# Fitting a minibinder to the strand edge of SUMO

A phenylalanine lines the groove between a strand and a helix of small ubiquitin-related modifier (SUMO), the target of this 70-residue minibinder. Every structure and outcome here is a model's prediction, untested by experiment.

Target: MADEKPKEGVKTENDHINLKVAGQDGSVVQFKIKSHTPLSKLMKAYCERQGLTTRQIRFRFDGQPINETDTPAQLEMEDEDTIDVFQQQTGGLISWCIKKIRV

Starting binder: PPPYGIRFKILVDVETGGKTIVFYLAEDPRRRVWVDVDPRMSLAETRRRAEAYMRDEAFLRFISAIMRAQ

That phenylalanine is target F31. Binder V12 and V14 rest against it while their backbones hydrogen-bond to the target's strand. The binder's third strand pairs with target K11, and its helices meet target E8 and V10. Each mutant is made from the best design so far and compared with it.

## The acidic patch and the nonpolar side chains

What does R32K do on the binder's third strand? By the model, it makes binding less likely. The arginine forms salt bridges with target D79 and E80, whereas the mutant cannot be placed reliably. Lysine keeps the charge, so arginine's reach or broad tip may matter.

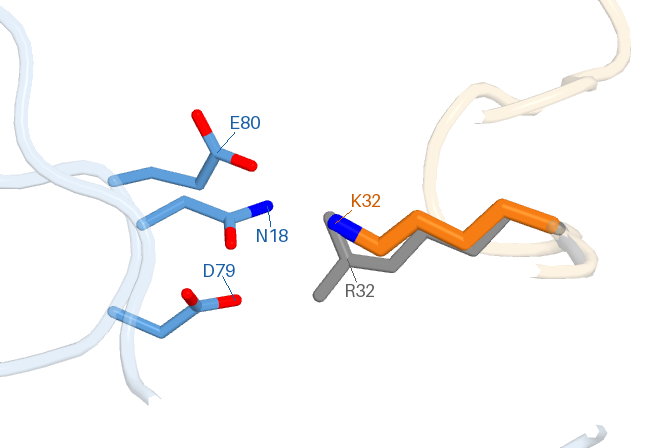
R32K overlaid on the earlier pose, with the old side chain gray, the new one orange and target N18, D79 and E80 blue. Only one of the repeated predictions is pictured each time, with dashes for its possible hydrogen bonds; the description keeps to bonds found in a majority of the models.

How does I10Y fare on the first strand? This mutant is predicted to be far less likely to bind. The isoleucine only grazes target Q30, and no dependable complex emerges with tyrosine. So faint a contact does not explain the loss.

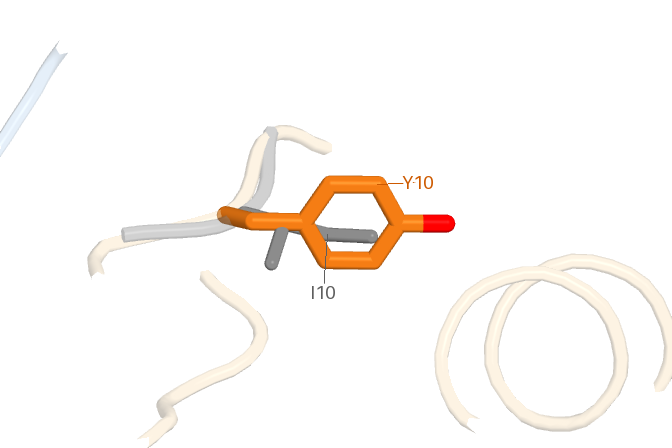
I10Y overlaid on the earlier pose, with no target residue near enough to draw.

What about F59V, in the second helix? The modelled chance of binding falls steeply. The phenylalanine leans on target V10, and with valine the binder's position becomes uncertain. The smaller side chain may leave a gap there or within the binder.

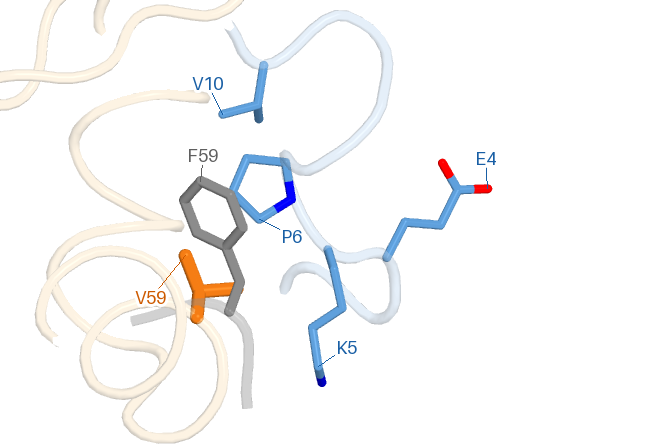
F59V with target E4, K5, P6 and V10.

Back on the third strand, what comes of R32I? The model finds binding far less likely. Isoleucine cannot form arginine's salt bridges to target D79 and E80, which may be why no clear binding arrangement appears.

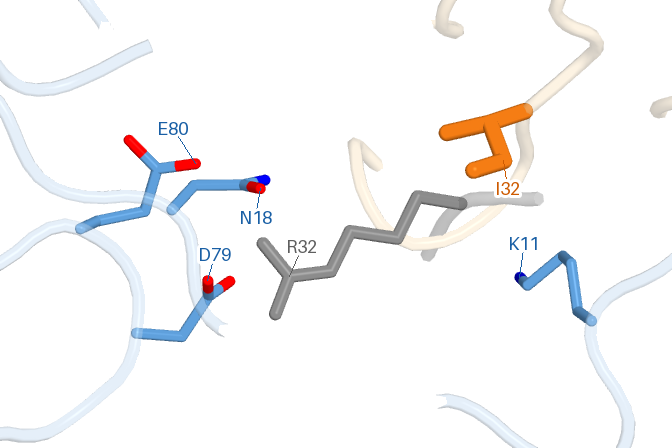
R32I with target K11, N18, D79 and E80.

## The second and third strands

What does K19Y do on the second strand? It makes the binder far more likely to bind in the model, and it is carried forward. The lysine has no lasting target contact, while tyrosine brushes target R49. Meanwhile, binder V35 loses its packing with target E8, as do binder F62 and I63 with target V10. Removing a positive charge near an arginine may help, though the light contact hardly explains so large a gain.

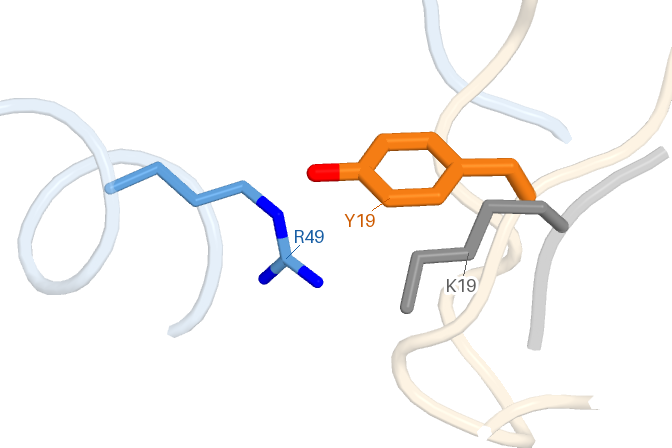
K19Y with target R49.

How does an aromatic swap, W34Y, compare? The mutant is predicted to be about as likely to bind, and tryptophan stays. Both residues pair with the backbone of target K11. Tryptophan lies against target K11, N14 and N18, whereas tyrosine meets T12, E13, N18 and K32 and hydrogen-bonds to N18. That bond may be offset as binder D36 nears the like-charged target E13 and binder T20 loses its hydrogen bond to target K32.

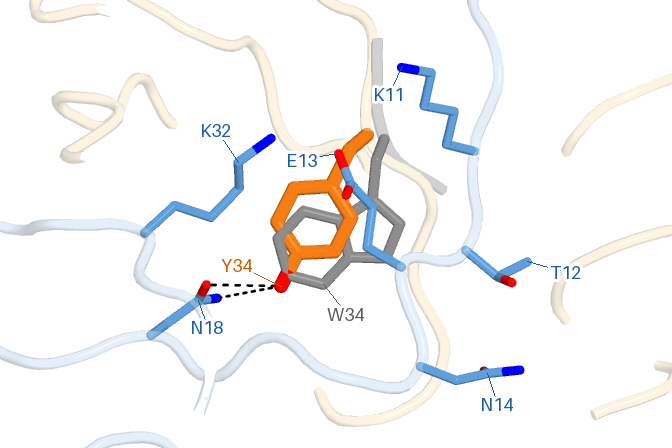
W34Y with target K11, T12, E13, N14, N18 and K32.

What if R32E reverses a charge? Binding becomes far less likely, and the model settles on no trustworthy complex. Glutamate would presumably repel target D79 and E80. With lysine and isoleucine also falling short, this patch seems to favor both arginine's charge and its shape.

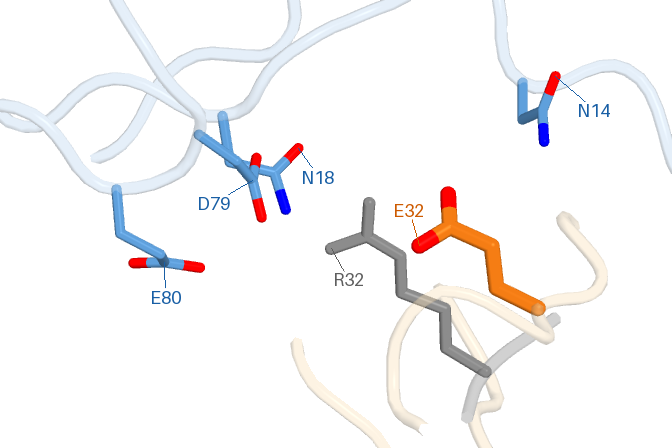
R32E with target N14, N18, D79 and E80.

And V33M, next door? The model rates this mutant less likely to bind. Methionine keeps valine's contact with target V10 and adds T12, so the contacts alone do not explain the result. Valine's branched shape may suit the strand better.

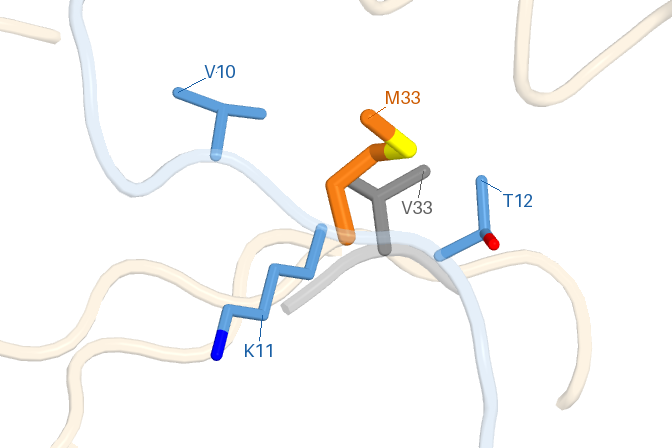
V33M with target V10, K11 and T12.

## The groove and the binder's helices

What happens when E15D shortens a loop side chain? The predicted likelihood of binding hardly moves, and glutamate is retained. Glutamate hydrogen-bonds to target T37 and forms a salt bridge with K41, while aspartate only skims those residues and target H16 and K34. These polar links may contribute little overall.

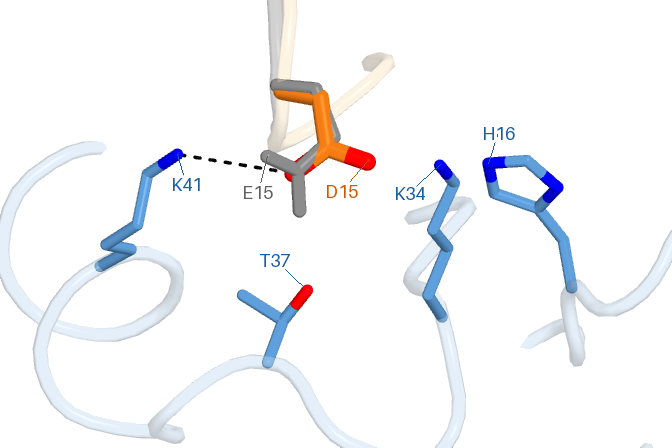
E15D with target H16, K34, T37 and K41.

How does V12L fare at the groove? It is less likely to bind, according to the model. Leucine preserves the backbone bonds to target Q30 and K32 and the contact with F31, but loses valine's contact with target R49. Binder E15 newly touches target K34. Leucine's longer shape probably fits the groove less well.

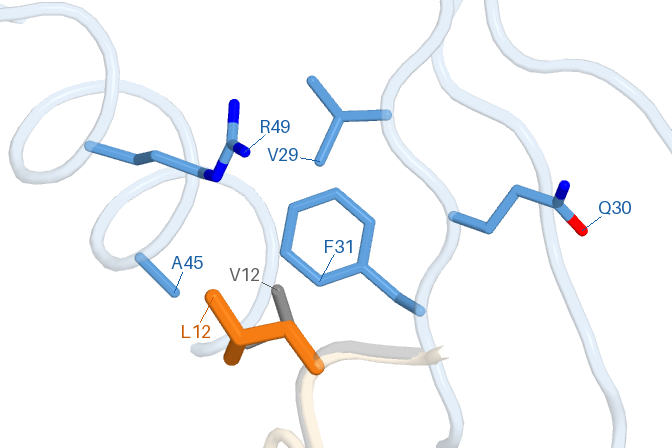
V12L with target V29, Q30, F31, A45 and R49.

What does A58G change in the second helix? The model finds binding about equally likely, so alanine remains. Neither residue holds a contact with the target, which is consistent with the result.

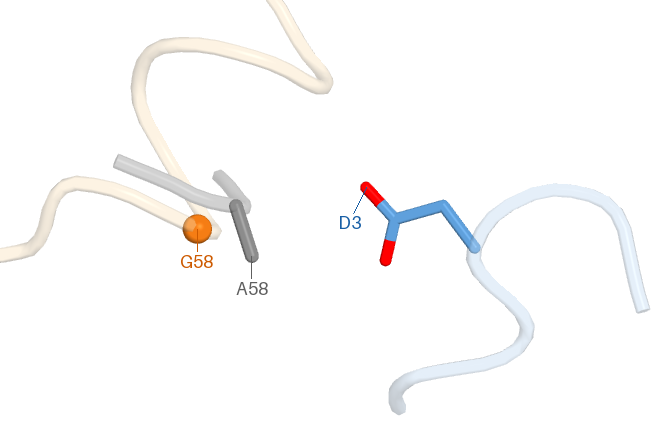
A58G with target D3.

What follows from V14E, just past the first strand? The mutant is far less likely to bind, by the model. Valine nestles among target F31, I33, K41 and L42, with its backbone bonded to target K32. With glutamate there is no reliable placement, probably because burying a charge in this largely nonpolar pocket is costly.

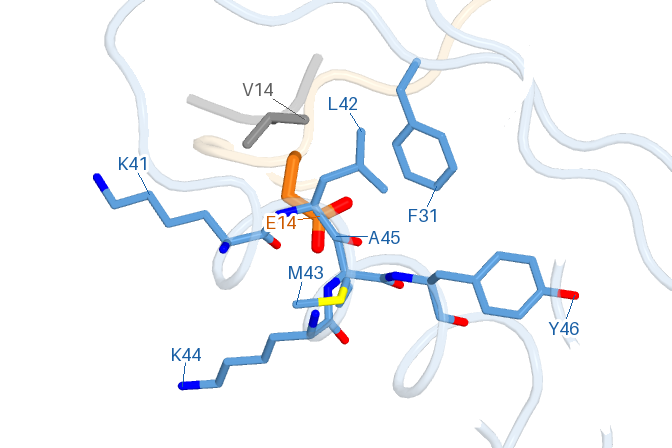
V14E overlaid on the earlier pose, with target residues including F31, K41 and L42.

How do two mutations together, V12T/T20S, compare? They lower the predicted chance of binding. Threonine keeps valine's contacts and adds a hydrogen bond to target R49, but serine gives up T20's hydrogen bond and close packing with target K32. Binder R32 also loses its salt bridge to target E80, and binder W34 its contact with target N14. Neither mutation can be blamed separately.

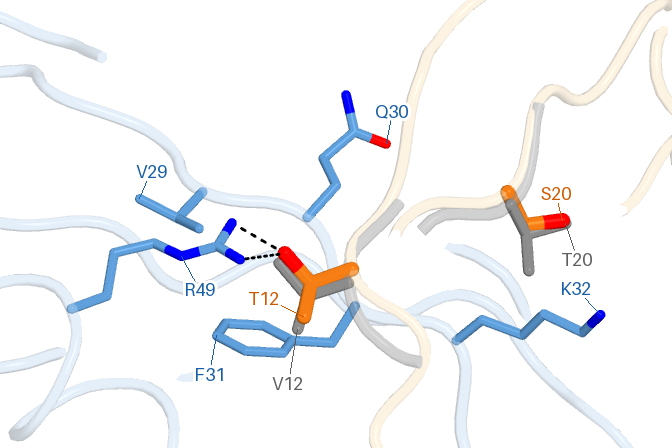
V12T/T20S with target V29, Q30, F31, K32 and R49.

What about Y53T, in the first helix? Binding is less likely in the model. The tyrosine hydrogen-bonds to target E8 in the starting design, but has no stable target contact in the best design so far, and neither does threonine. The ring may instead support the binder's fold.

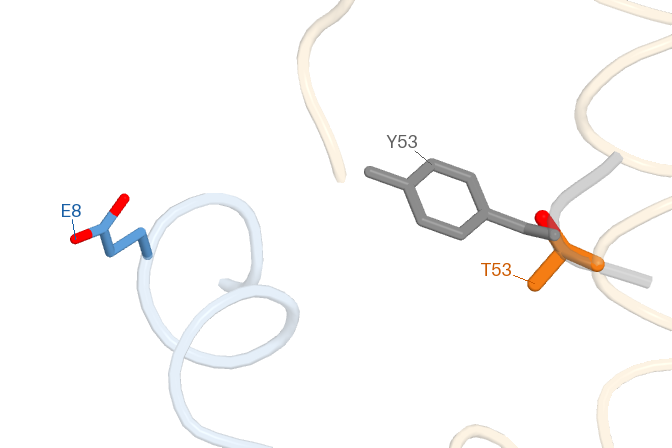
Y53T with target E8.

## Around target H16, N18 and R49

What is the effect of D13E/F62R? The model judges this mutant more likely to bind, and both mutations are kept. At binder position 13, glutamate still lies against target K32 but trades aspartate's salt bridge for a hydrogen bond and packing with target H16. At position 62, phenylalanine's contacts with target P6 and K7 give way to arginine's light touch on V10. Binder E15 gains hydrogen bonds to target H16 and the K34 backbone, while binder L11 parts from target K32. Either mutation, or both, could be responsible.

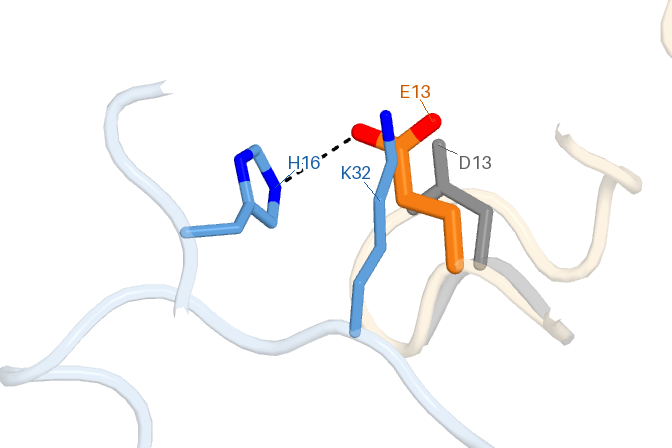
D13E with target H16 and K32.

How does V22M fare on the second strand? Binding is predicted to be more likely, so this becomes the best design so far. Valine has no persistent target contact, while methionine just reaches target N18. Binder L11 regains target K32 and binder W34 settles against target N18 and K32, although binder E13 and E15 lose their bonds to target H16. Methionine may help by adjusting how its neighbors pack.

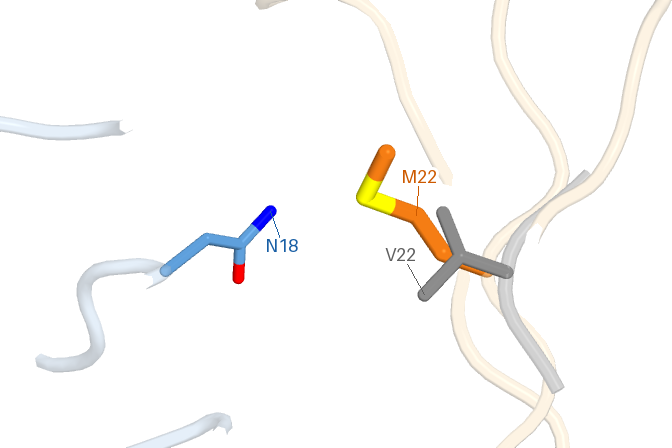
V22M with target N18.

What does Y19E do on the same strand? The model makes this mutant far less likely to bind, so tyrosine stays. By now the tyrosine both hydrogen-bonds to target R49 and rests against it, while the glutamate mutant has no convincing bound position. Since lysine and glutamate both fare poorly, the ring probably matters more than charge.

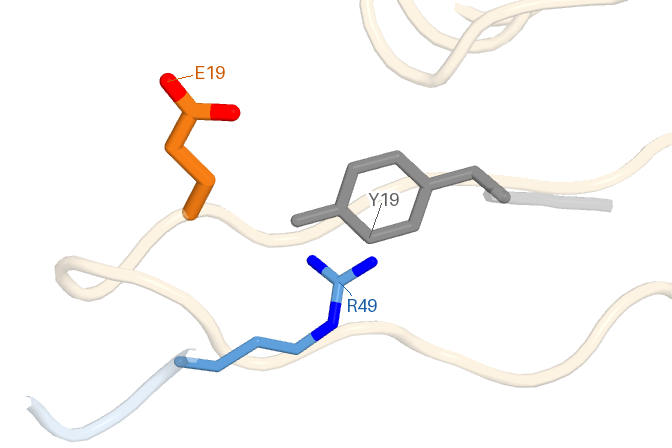
Y19E overlaid on the earlier pose, with target R49.

## The whole interface

The best design overall carries D13E/K19Y/V22M/F62R and is predicted to be far more likely to bind than the start.

Its sequence: PPPYGIRFKILVEVETGGYTIMFYLAEDPRRRVWVDVDPRMSLAETRRRAEAYMRDEAFLRRISAIMRAQ

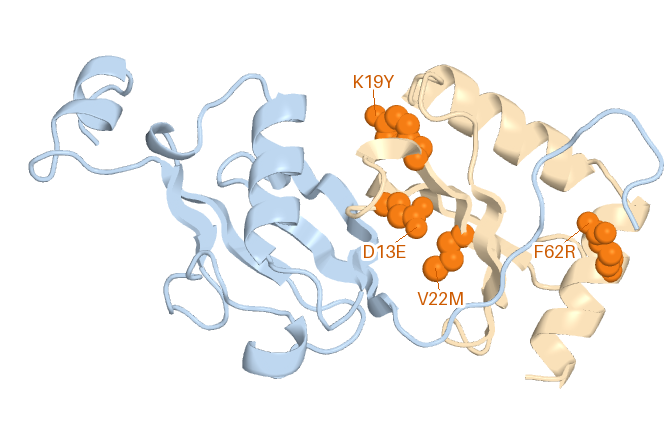
The final complex, with the target pale blue, the binder pale orange and the side chains that differ from the start as orange spheres.

The predictions favor a binder that pairs its strands with the target's backbone at Q30, K32 and K11. At the groove, they favor compact valines at binder positions 12 and 14 against target F31, with tyrosine at 19 beside target R49. Binder position 32 calls for arginine facing the acidic patch around target D79, and position 33 for valine against target V10. Methionine at binder position 22 helps, as does D13E/F62R as a pair.

Elsewhere on the binder, the model accepts tryptophan or tyrosine at 34, either acid at 15, and alanine or glycine at 58. It argues against glutamate at 14, 19 or 32, larger replacements like those tried at 10, 12 and 33, and small side chains in place of the rings at 53 and 59.